A binder for this site had to cover a patch of aromatic and aliphatic side chains while accommodating the polar, largely acidic residues around it. The patch lay across strands and loops of the target, a Cupin 2 conserved barrel domain protein from Thermodesulfobium. Nothing was measured: all structures and outcomes here were computed predictions.

Target sequence: MAKIGNSFEVENKKMEVDGAKGASIRWLITPEDGAPNFAMRMITIEPNGQSPAHSHDFEHEMFVLEGEATVVSDNSETKVSEGSFIFIKPGEFHTVKNTGTKVCRFLCMVPNYSIK

Starting minibinder, 70 residues: SRERELEGLLVRLVRMMRSAVAFAEFKKRQGNPEDRHLIRAAARHYAENLRRYKETRRELERVRAERARQ

The binder met the site with two helices. On the first, Phe23 and Phe26 covered target Val72 and its surroundings, Ser19 hydrogen-bonded to target Asp74 and the backbone of target Gly91 and Phe93, and Met16 lay against target Ser55, His56 and Gly91. On the second, Ala42 and His45 rested on target Phe93, and Leu38 on target Thr95. Each round made replacements in the baseline, the best design so far, and was judged against it.

Round 1 tried S19N and F26S. Carrying these, the binder was predicted to bind far worse than the baseline. The complex could not be modelled reliably, so the new contacts were unknown. Asparagine may have been too large for the serine's place against the target backbone, and losing binder Phe26 removed a ring that had covered target Val72, Asn75, Ser76 and Glu77.

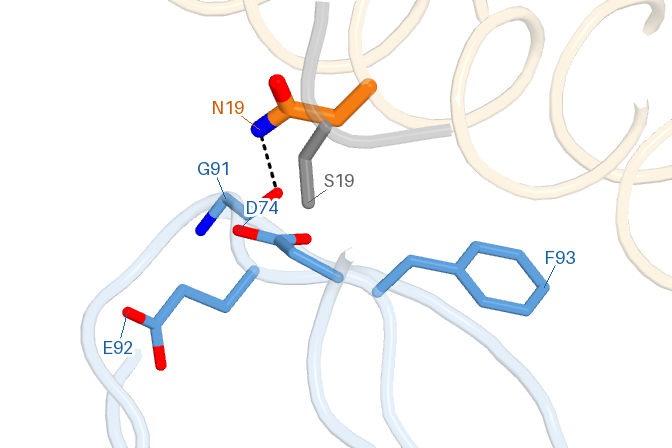
S19N beside target Asp74, Gly91, Glu92 and Phe93, with the old side chain in gray, the new one in orange and target residues in blue. The close-ups each come from a single predicted structure, whose polar contacts are dashed; some don't hold up in repeat predictions, and the text doesn't count them.

Round 2 paired S19R with F23Y. Versus the baseline, predicted binding was far weaker, again with no dependable pose. Arginine greatly enlarged binder position 19, while tyrosine added a hydroxyl to a ring nestled among target Val72, Asp74, Phe93 and His94. Either could have crowded the interface.

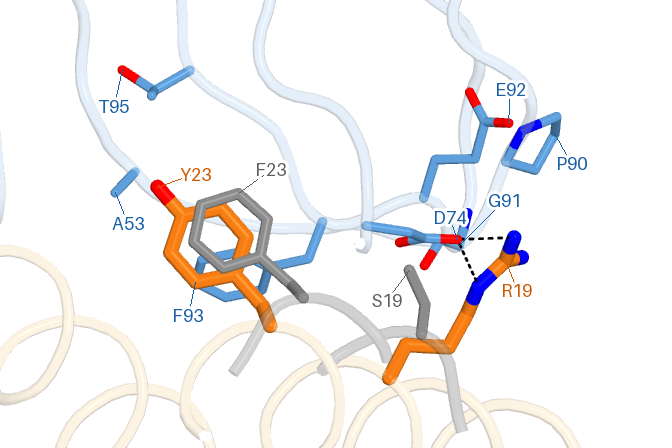
F23Y and S19R near target Asp74, Gly91, Phe93 and Thr95.

For M16F and H45T in round 3, the direction of predicted binding was downward. Binder Phe16 touched target Asp57 and Gly91, giving up the methionine's contacts with Ser55 and His56. Binder Thr45 still reached target Phe93 but lacked the histidine's contact with His54 and its hydrogen bond to the Ser55 backbone. Both replacements withdrew from the same target loop, a plausible reason for the decline.

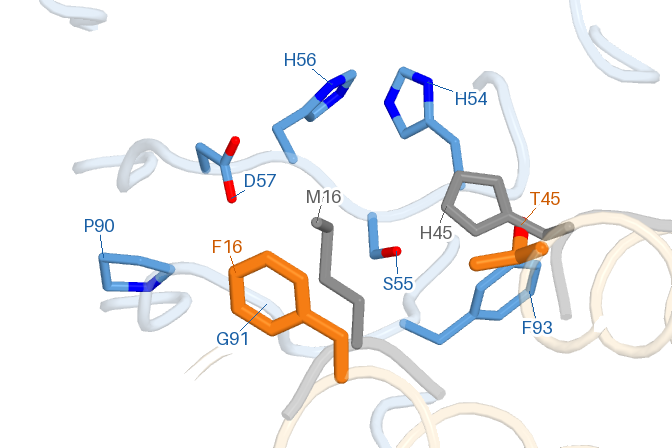
M16F and H45T with target His54 to Asp57, Gly91 and Phe93.

The M16E and N49T variant of round 4, modelled in complex with the target, was seemingly a stronger binder. Binder Glu16 retained the packing against target Ser55, His56 and Gly91 and added a hydrogen bond to Ser55. On the second helix, Asn49 had only grazed that serine, and Thr49 made no lasting contact. A flexible hydrogen-bond acceptor probably suited this polar loop, though the two effects were not separated. Both replacements entered the baseline.

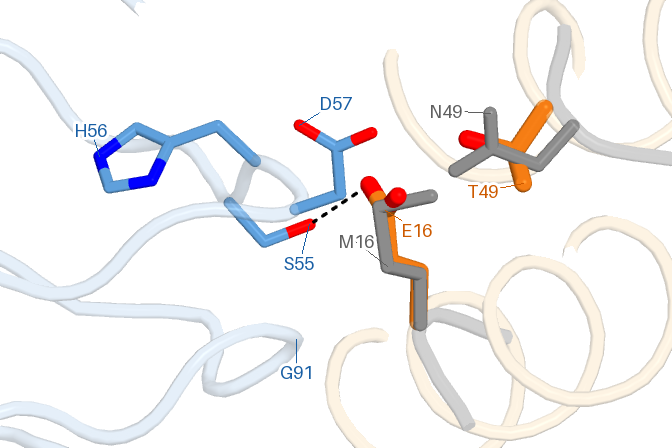
M16E and N49T with target Ser55, His56, Asp57 and Gly91.

Carrying R15H and L38H in round 5, the binder was expected to bind much more weakly than the baseline, and it could not be placed with confidence. Binder Arg15 had only brushed target Pro90 and Gly91, whereas Leu38 had rested on target Thr95. A polar ring may have fitted poorly in the leucine's place, but either histidine could have been responsible.

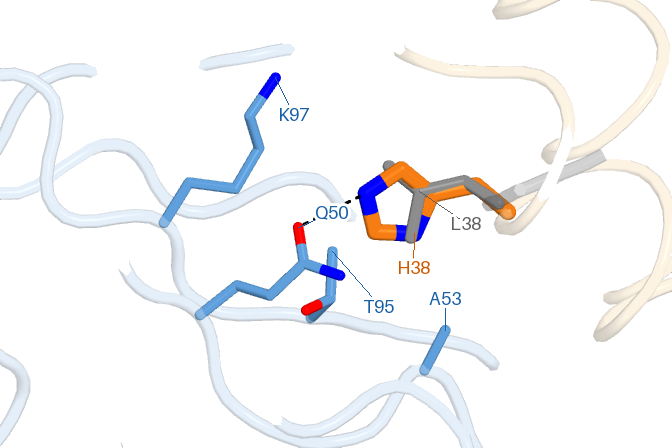
L38H near target Gln50, Ala53, Thr95 and Lys97.

Round 6 introduced A20L and F26H. Against the baseline, computed binding was far worse, and no trustworthy complex emerged. Binder Ala20 had sat directly against target Phe93, perhaps leaving no room for leucine. Histidine at binder position 26 offered a smaller, more polar ring where phenylalanine had covered target Val72.

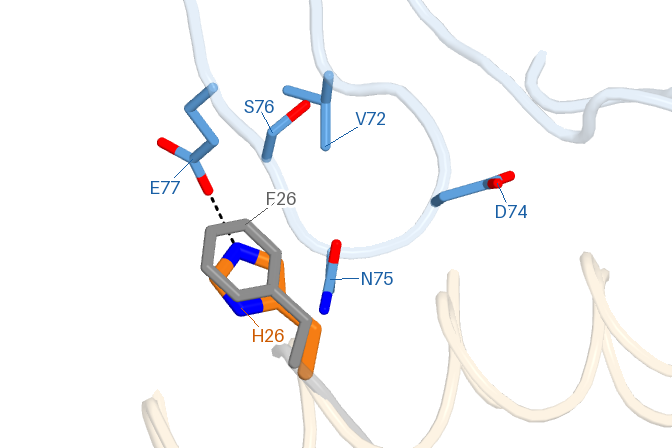
F26H beside target Val72 and Asp74 to Glu77.

With R12L and E48R in round 7, predicted binding moved upward. Binder Arg12, salt-bridged to target Asp57 at the start, hardly reached it by this stage, whereas Leu12 lay against both Asp57 and Pro90. On the second helix, Glu48 had lacked a steady partner, and Arg48 formed a salt bridge with target Asp18. Closer packing and a complementary charge could each have helped, and both were carried forward.

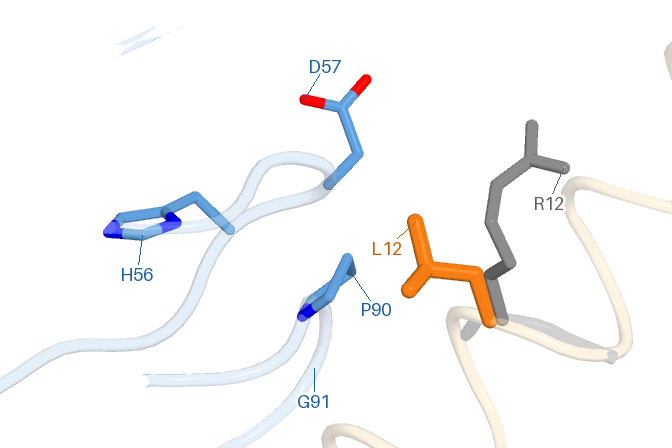
R12L with target His56, Asp57, Pro90 and Gly91.

Modelled with the target, the E16I and A41Y variant of round 8 appeared a far weaker binder. Its placement was uncertain. Isoleucine could not supply the side-chain hydrogen bond from binder Glu16 to target Ser55, and tyrosine may have overfilled the gap where binder Ala41 had skimmed target Ala53 and Phe93.

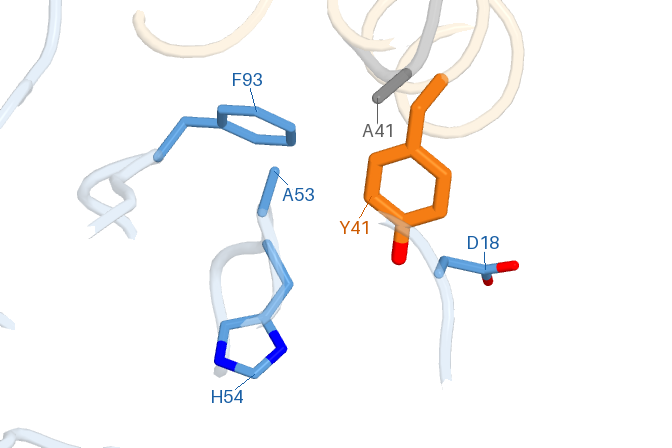
A41Y near target Asp18, Ala53, His54 and Phe93.

Carrying F26R and K27A in round 9, the binder was predicted to fall far below the baseline. Binder Arg26 still lay along target Asn75, Ser76 and Glu77 but missed Val72. Binder Ala27 lost the lysine's contact with that valine and its salt bridge to target Glu77. The backbone hydrogen bond between binder Phe23 and target Asp74 also went. Gains elsewhere, including a salt bridge from binder Arg44 to target Asp18, evidently did not compensate.

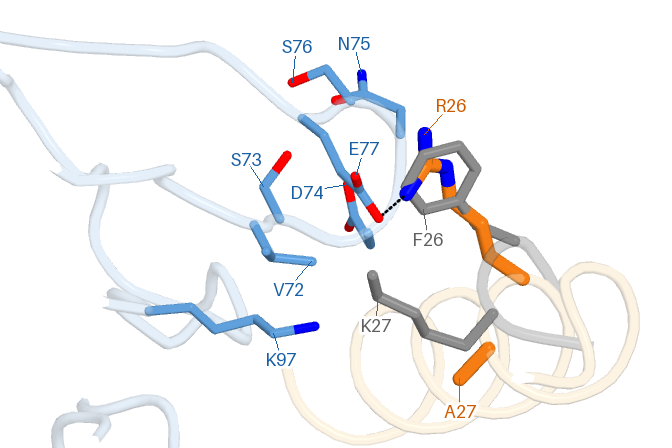
F26R and K27A with target Val72, Asn75, Glu77 and Lys97.

Round 10 combined A22L with F23W. Versus the baseline, modelled binding was much poorer. Binder Leu22 pressed on target Asp74, and Trp23 hydrogen-bonded to the backbone of target Val72 and gained packing with Ser73 and Asp74 while leaving His94. Binder Lys27 came off target Val72, and Leu38 shifted from target Thr95 to target Gly19 and Gln50. The extra bulk may have unsettled its neighbours, but the contacts did not clearly explain so large a loss.

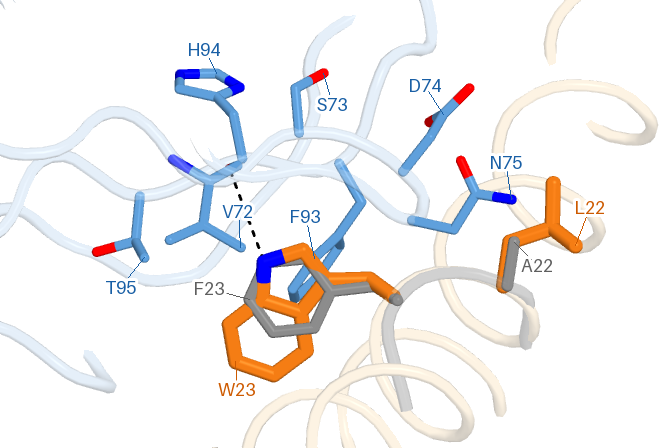
F23W and A22L among target Val72 to Asn75 and Phe93 to Thr95.

For F26Y and L38I in round 11, the computed direction of binding was sharply downward. Binder Tyr26 kept the phenylalanine's partners, while Ile38 touched target Ala53 in place of Thr95. Binder Lys27 left target Val72, and the salt bridge to target Asp18 passed from binder Arg48 to Arg44. These modest rearrangements left the size of the drop unexplained.

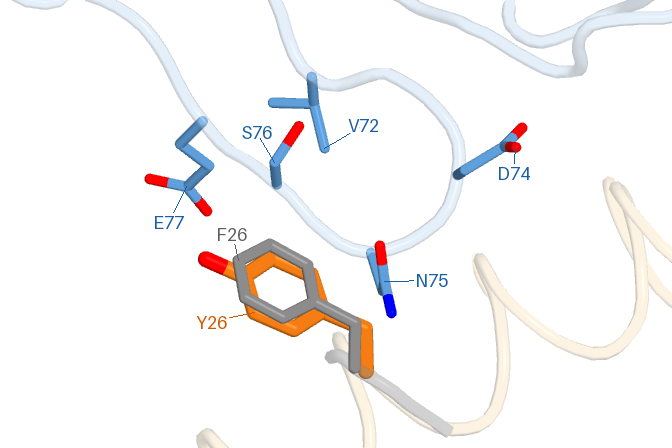
F26Y beside target Val72, Asn75, Ser76 and Glu77.

The F26H and H37Y variant of round 12, modelled in the complex, was seemingly a much weaker binder. Binder His26 touched target Asn75 and hydrogen-bonded to Glu77 but no longer covered Val72 or Ser76. Binder Tyr37 preserved a hydrogen bond to target Gln50 and added packing there and on target Gly19. As in round 9, binder Lys27's contact with target Val72 and Phe23's backbone bond disappeared, suggesting that this part of the first helix had loosened.

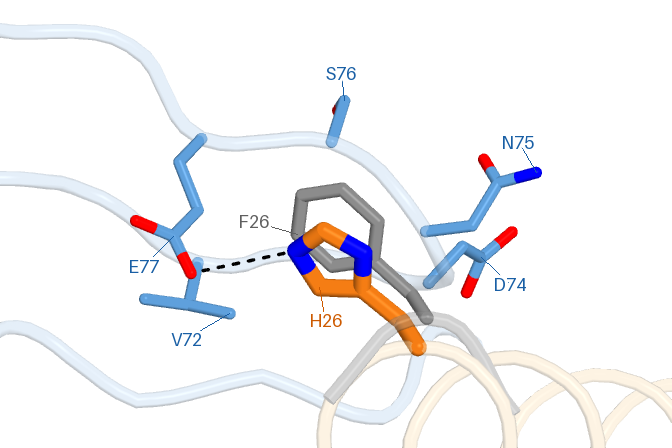
F26H with target Val72, Asn75, Ser76 and Glu77.

Carrying R29Y and R48Y in round 13, the binder was expected to bind far worse than the baseline. Neither tyrosine found a steady partner. Binder Arg29 had merely grazed target Asn75, but Arg48 had paired with target Asp18. Losing that pair, along with two positive charges near an acidic surface, may have contributed.

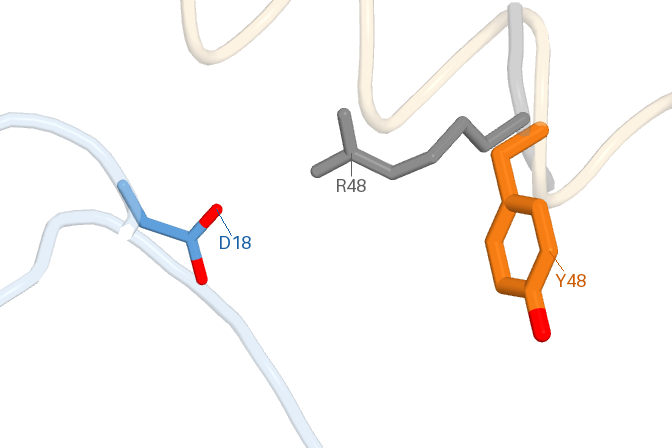
R48Y and target Asp18.

Round 14 tested L12F with R48Y. Relative to the baseline, predicted binding was worse. Binder Phe12 added target Gly91 to the leucine's contacts, but Tyr48 again gave up the salt bridge to target Asp18, and binder Glu16 slipped off target His56. The milder decline than in round 13 suggested that the replacement accompanying R48Y also mattered.

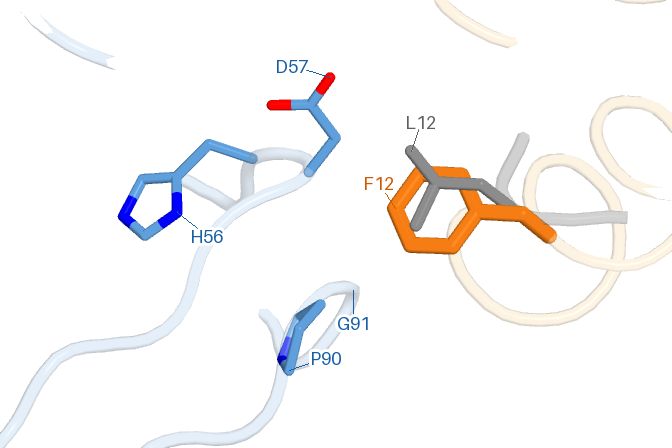
L12F near target His56, Asp57, Pro90 and Gly91.

With S19Q and L38Q in round 15, predicted binding went steeply downward, and the model settled on no reliable arrangement. Glutamine may have been too long for the space binder Ser19 occupied between target Asp74 and Phe93. At binder position 38, it put a polar amide where leucine had met target Thr95.

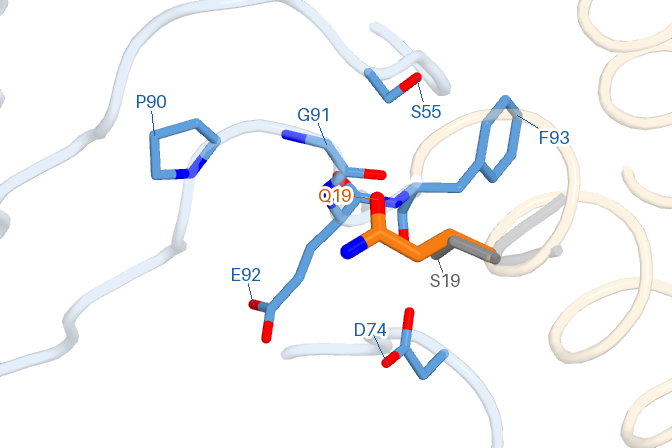
S19Q, with the variant laid onto the earlier design's pose, beside target Asp74, Gly91, Glu92 and Phe93.

In round 16, the modelled E16L and F23Y variant looked a far weaker binder, with a pose too uncertain to interpret. Leucine removed the binder carboxylate that had accepted a hydrogen bond from target Ser55. Tyrosine again brought a hydroxyl to the ring lying between target Val72 and Phe93, though it was never tested alone.

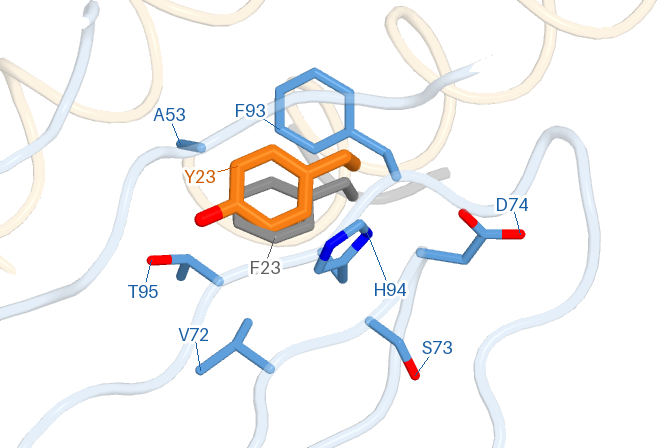
F23Y among target Val72, Asp74, Phe93, His94 and Thr95.

Carrying L12F and R15P in round 17, the binder was computed to bind far worse than the baseline. Binder Phe12 made the same contacts as in round 14, and Pro15, like the arginine, scarcely met target Gly91. Elsewhere, binder Glu16, Ser19 and Arg48 lost contact with target His56, Glu92 and Asp18, respectively. Proline lacks the backbone amide hydrogen that helices rely on and may have distorted the first helix.

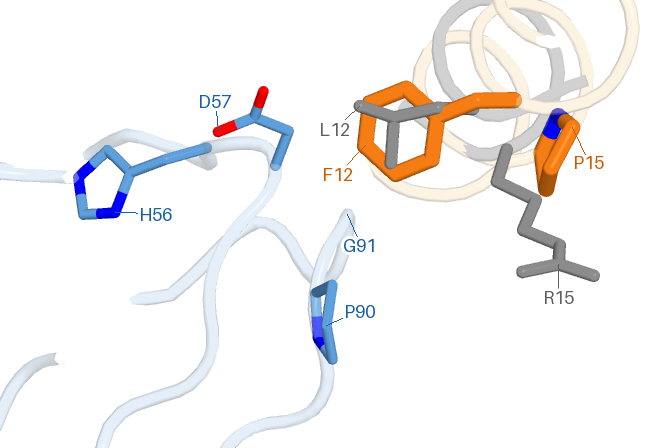
L12F and R15P with target His56, Asp57, Pro90 and Gly91.

Round 18 brought S19G and H37D. Versus the baseline, this pair was predicted to bind better. Binder Gly19 gave up the serine's hydrogen bonds, Asp37 lost the histidine's bond to target Gln50, and binder Phe23 lost its backbone bond to target Asp74. However, binder Arg15 now formed a salt bridge with target Asp74 and both packed against target Gly91 and hydrogen-bonded to its backbone. Removing the serine side chain may have let the arginine in, although neither replacement was isolated. Both joined the baseline.

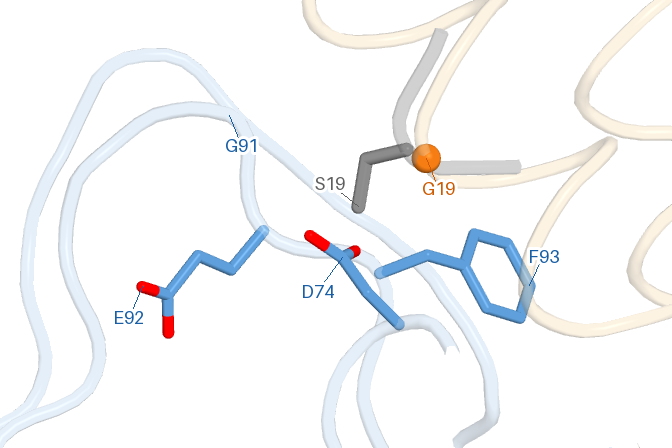
S19G beside target Asp74, Gly91, Glu92 and Phe93.

For L12R and T49N in round 19, which restored two starting residues, the direction of predicted binding was strongly downward. Binder Arg12 only brushed target Asp57, where leucine had packed, and binder Arg15 lost contact with target Glu92. Neither residue at binder position 49 held a steady contact. The visible changes pointed to position 12, but an indirect effect of position 49 remained possible.

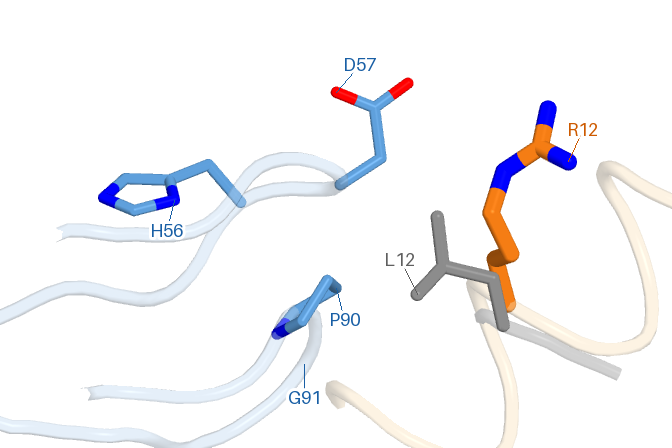
L12R near target His56, Asp57, Pro90 and Gly91.

The best design was that of round 18, carrying R12L, M16E, S19G, H37D, E48R and N49T. It was predicted to bind far better than the starting design, and its interface was modelled with confidence.

Final sequence: SRERELEGLLVLLVREMRGAVAFAEFKKRQGNPEDRDLIRAAARHYARTLRRYKETRRELERVRAERARQ

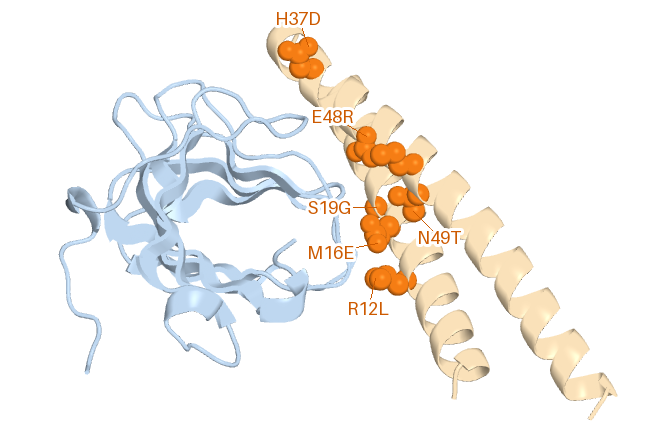
The whole final complex, with the target in pale blue, the binder in pale orange and side chains that differ from the start as orange spheres.

The predictions favored a nonpolar centre with closely fitted side chains. Binder Phe23 and Phe26 covered the region around target Val72, Leu38 lay on target Thr95, and binder Ala20, Ala42 and His45 joined Phe23 around target Phe93. Binder position 19 seemed to need a small residue, serine or glycine, since every variant with a larger one lost its reliable pose. At one edge, the preferred binder residues were leucine at 12, against target Asp57, and glutamate at 16, which shared target Ser55 as a hydrogen-bond partner with binder His45.

Around that centre, the models favored complementary charges: binder Arg15 with target Asp74, binder Lys27 with target Glu77, binder Asp35 with target Lys97, and a second-helix arginine with target Asp18. In the final complex that arginine was Arg44, although Arg48 had filled the role earlier.

Because replacements came in pairs, lessons about single positions remained inferences. With that limit, the predictions argued against enlarging binder positions 19, 20, 22 or 41, exchanging Phe23, Phe26 or Leu38 even for close relatives, making position 16 nonpolar, removing positive charges from the rim, or putting proline in the first helix. They favored preserving the fit of the centre over adding bulk to gain contacts.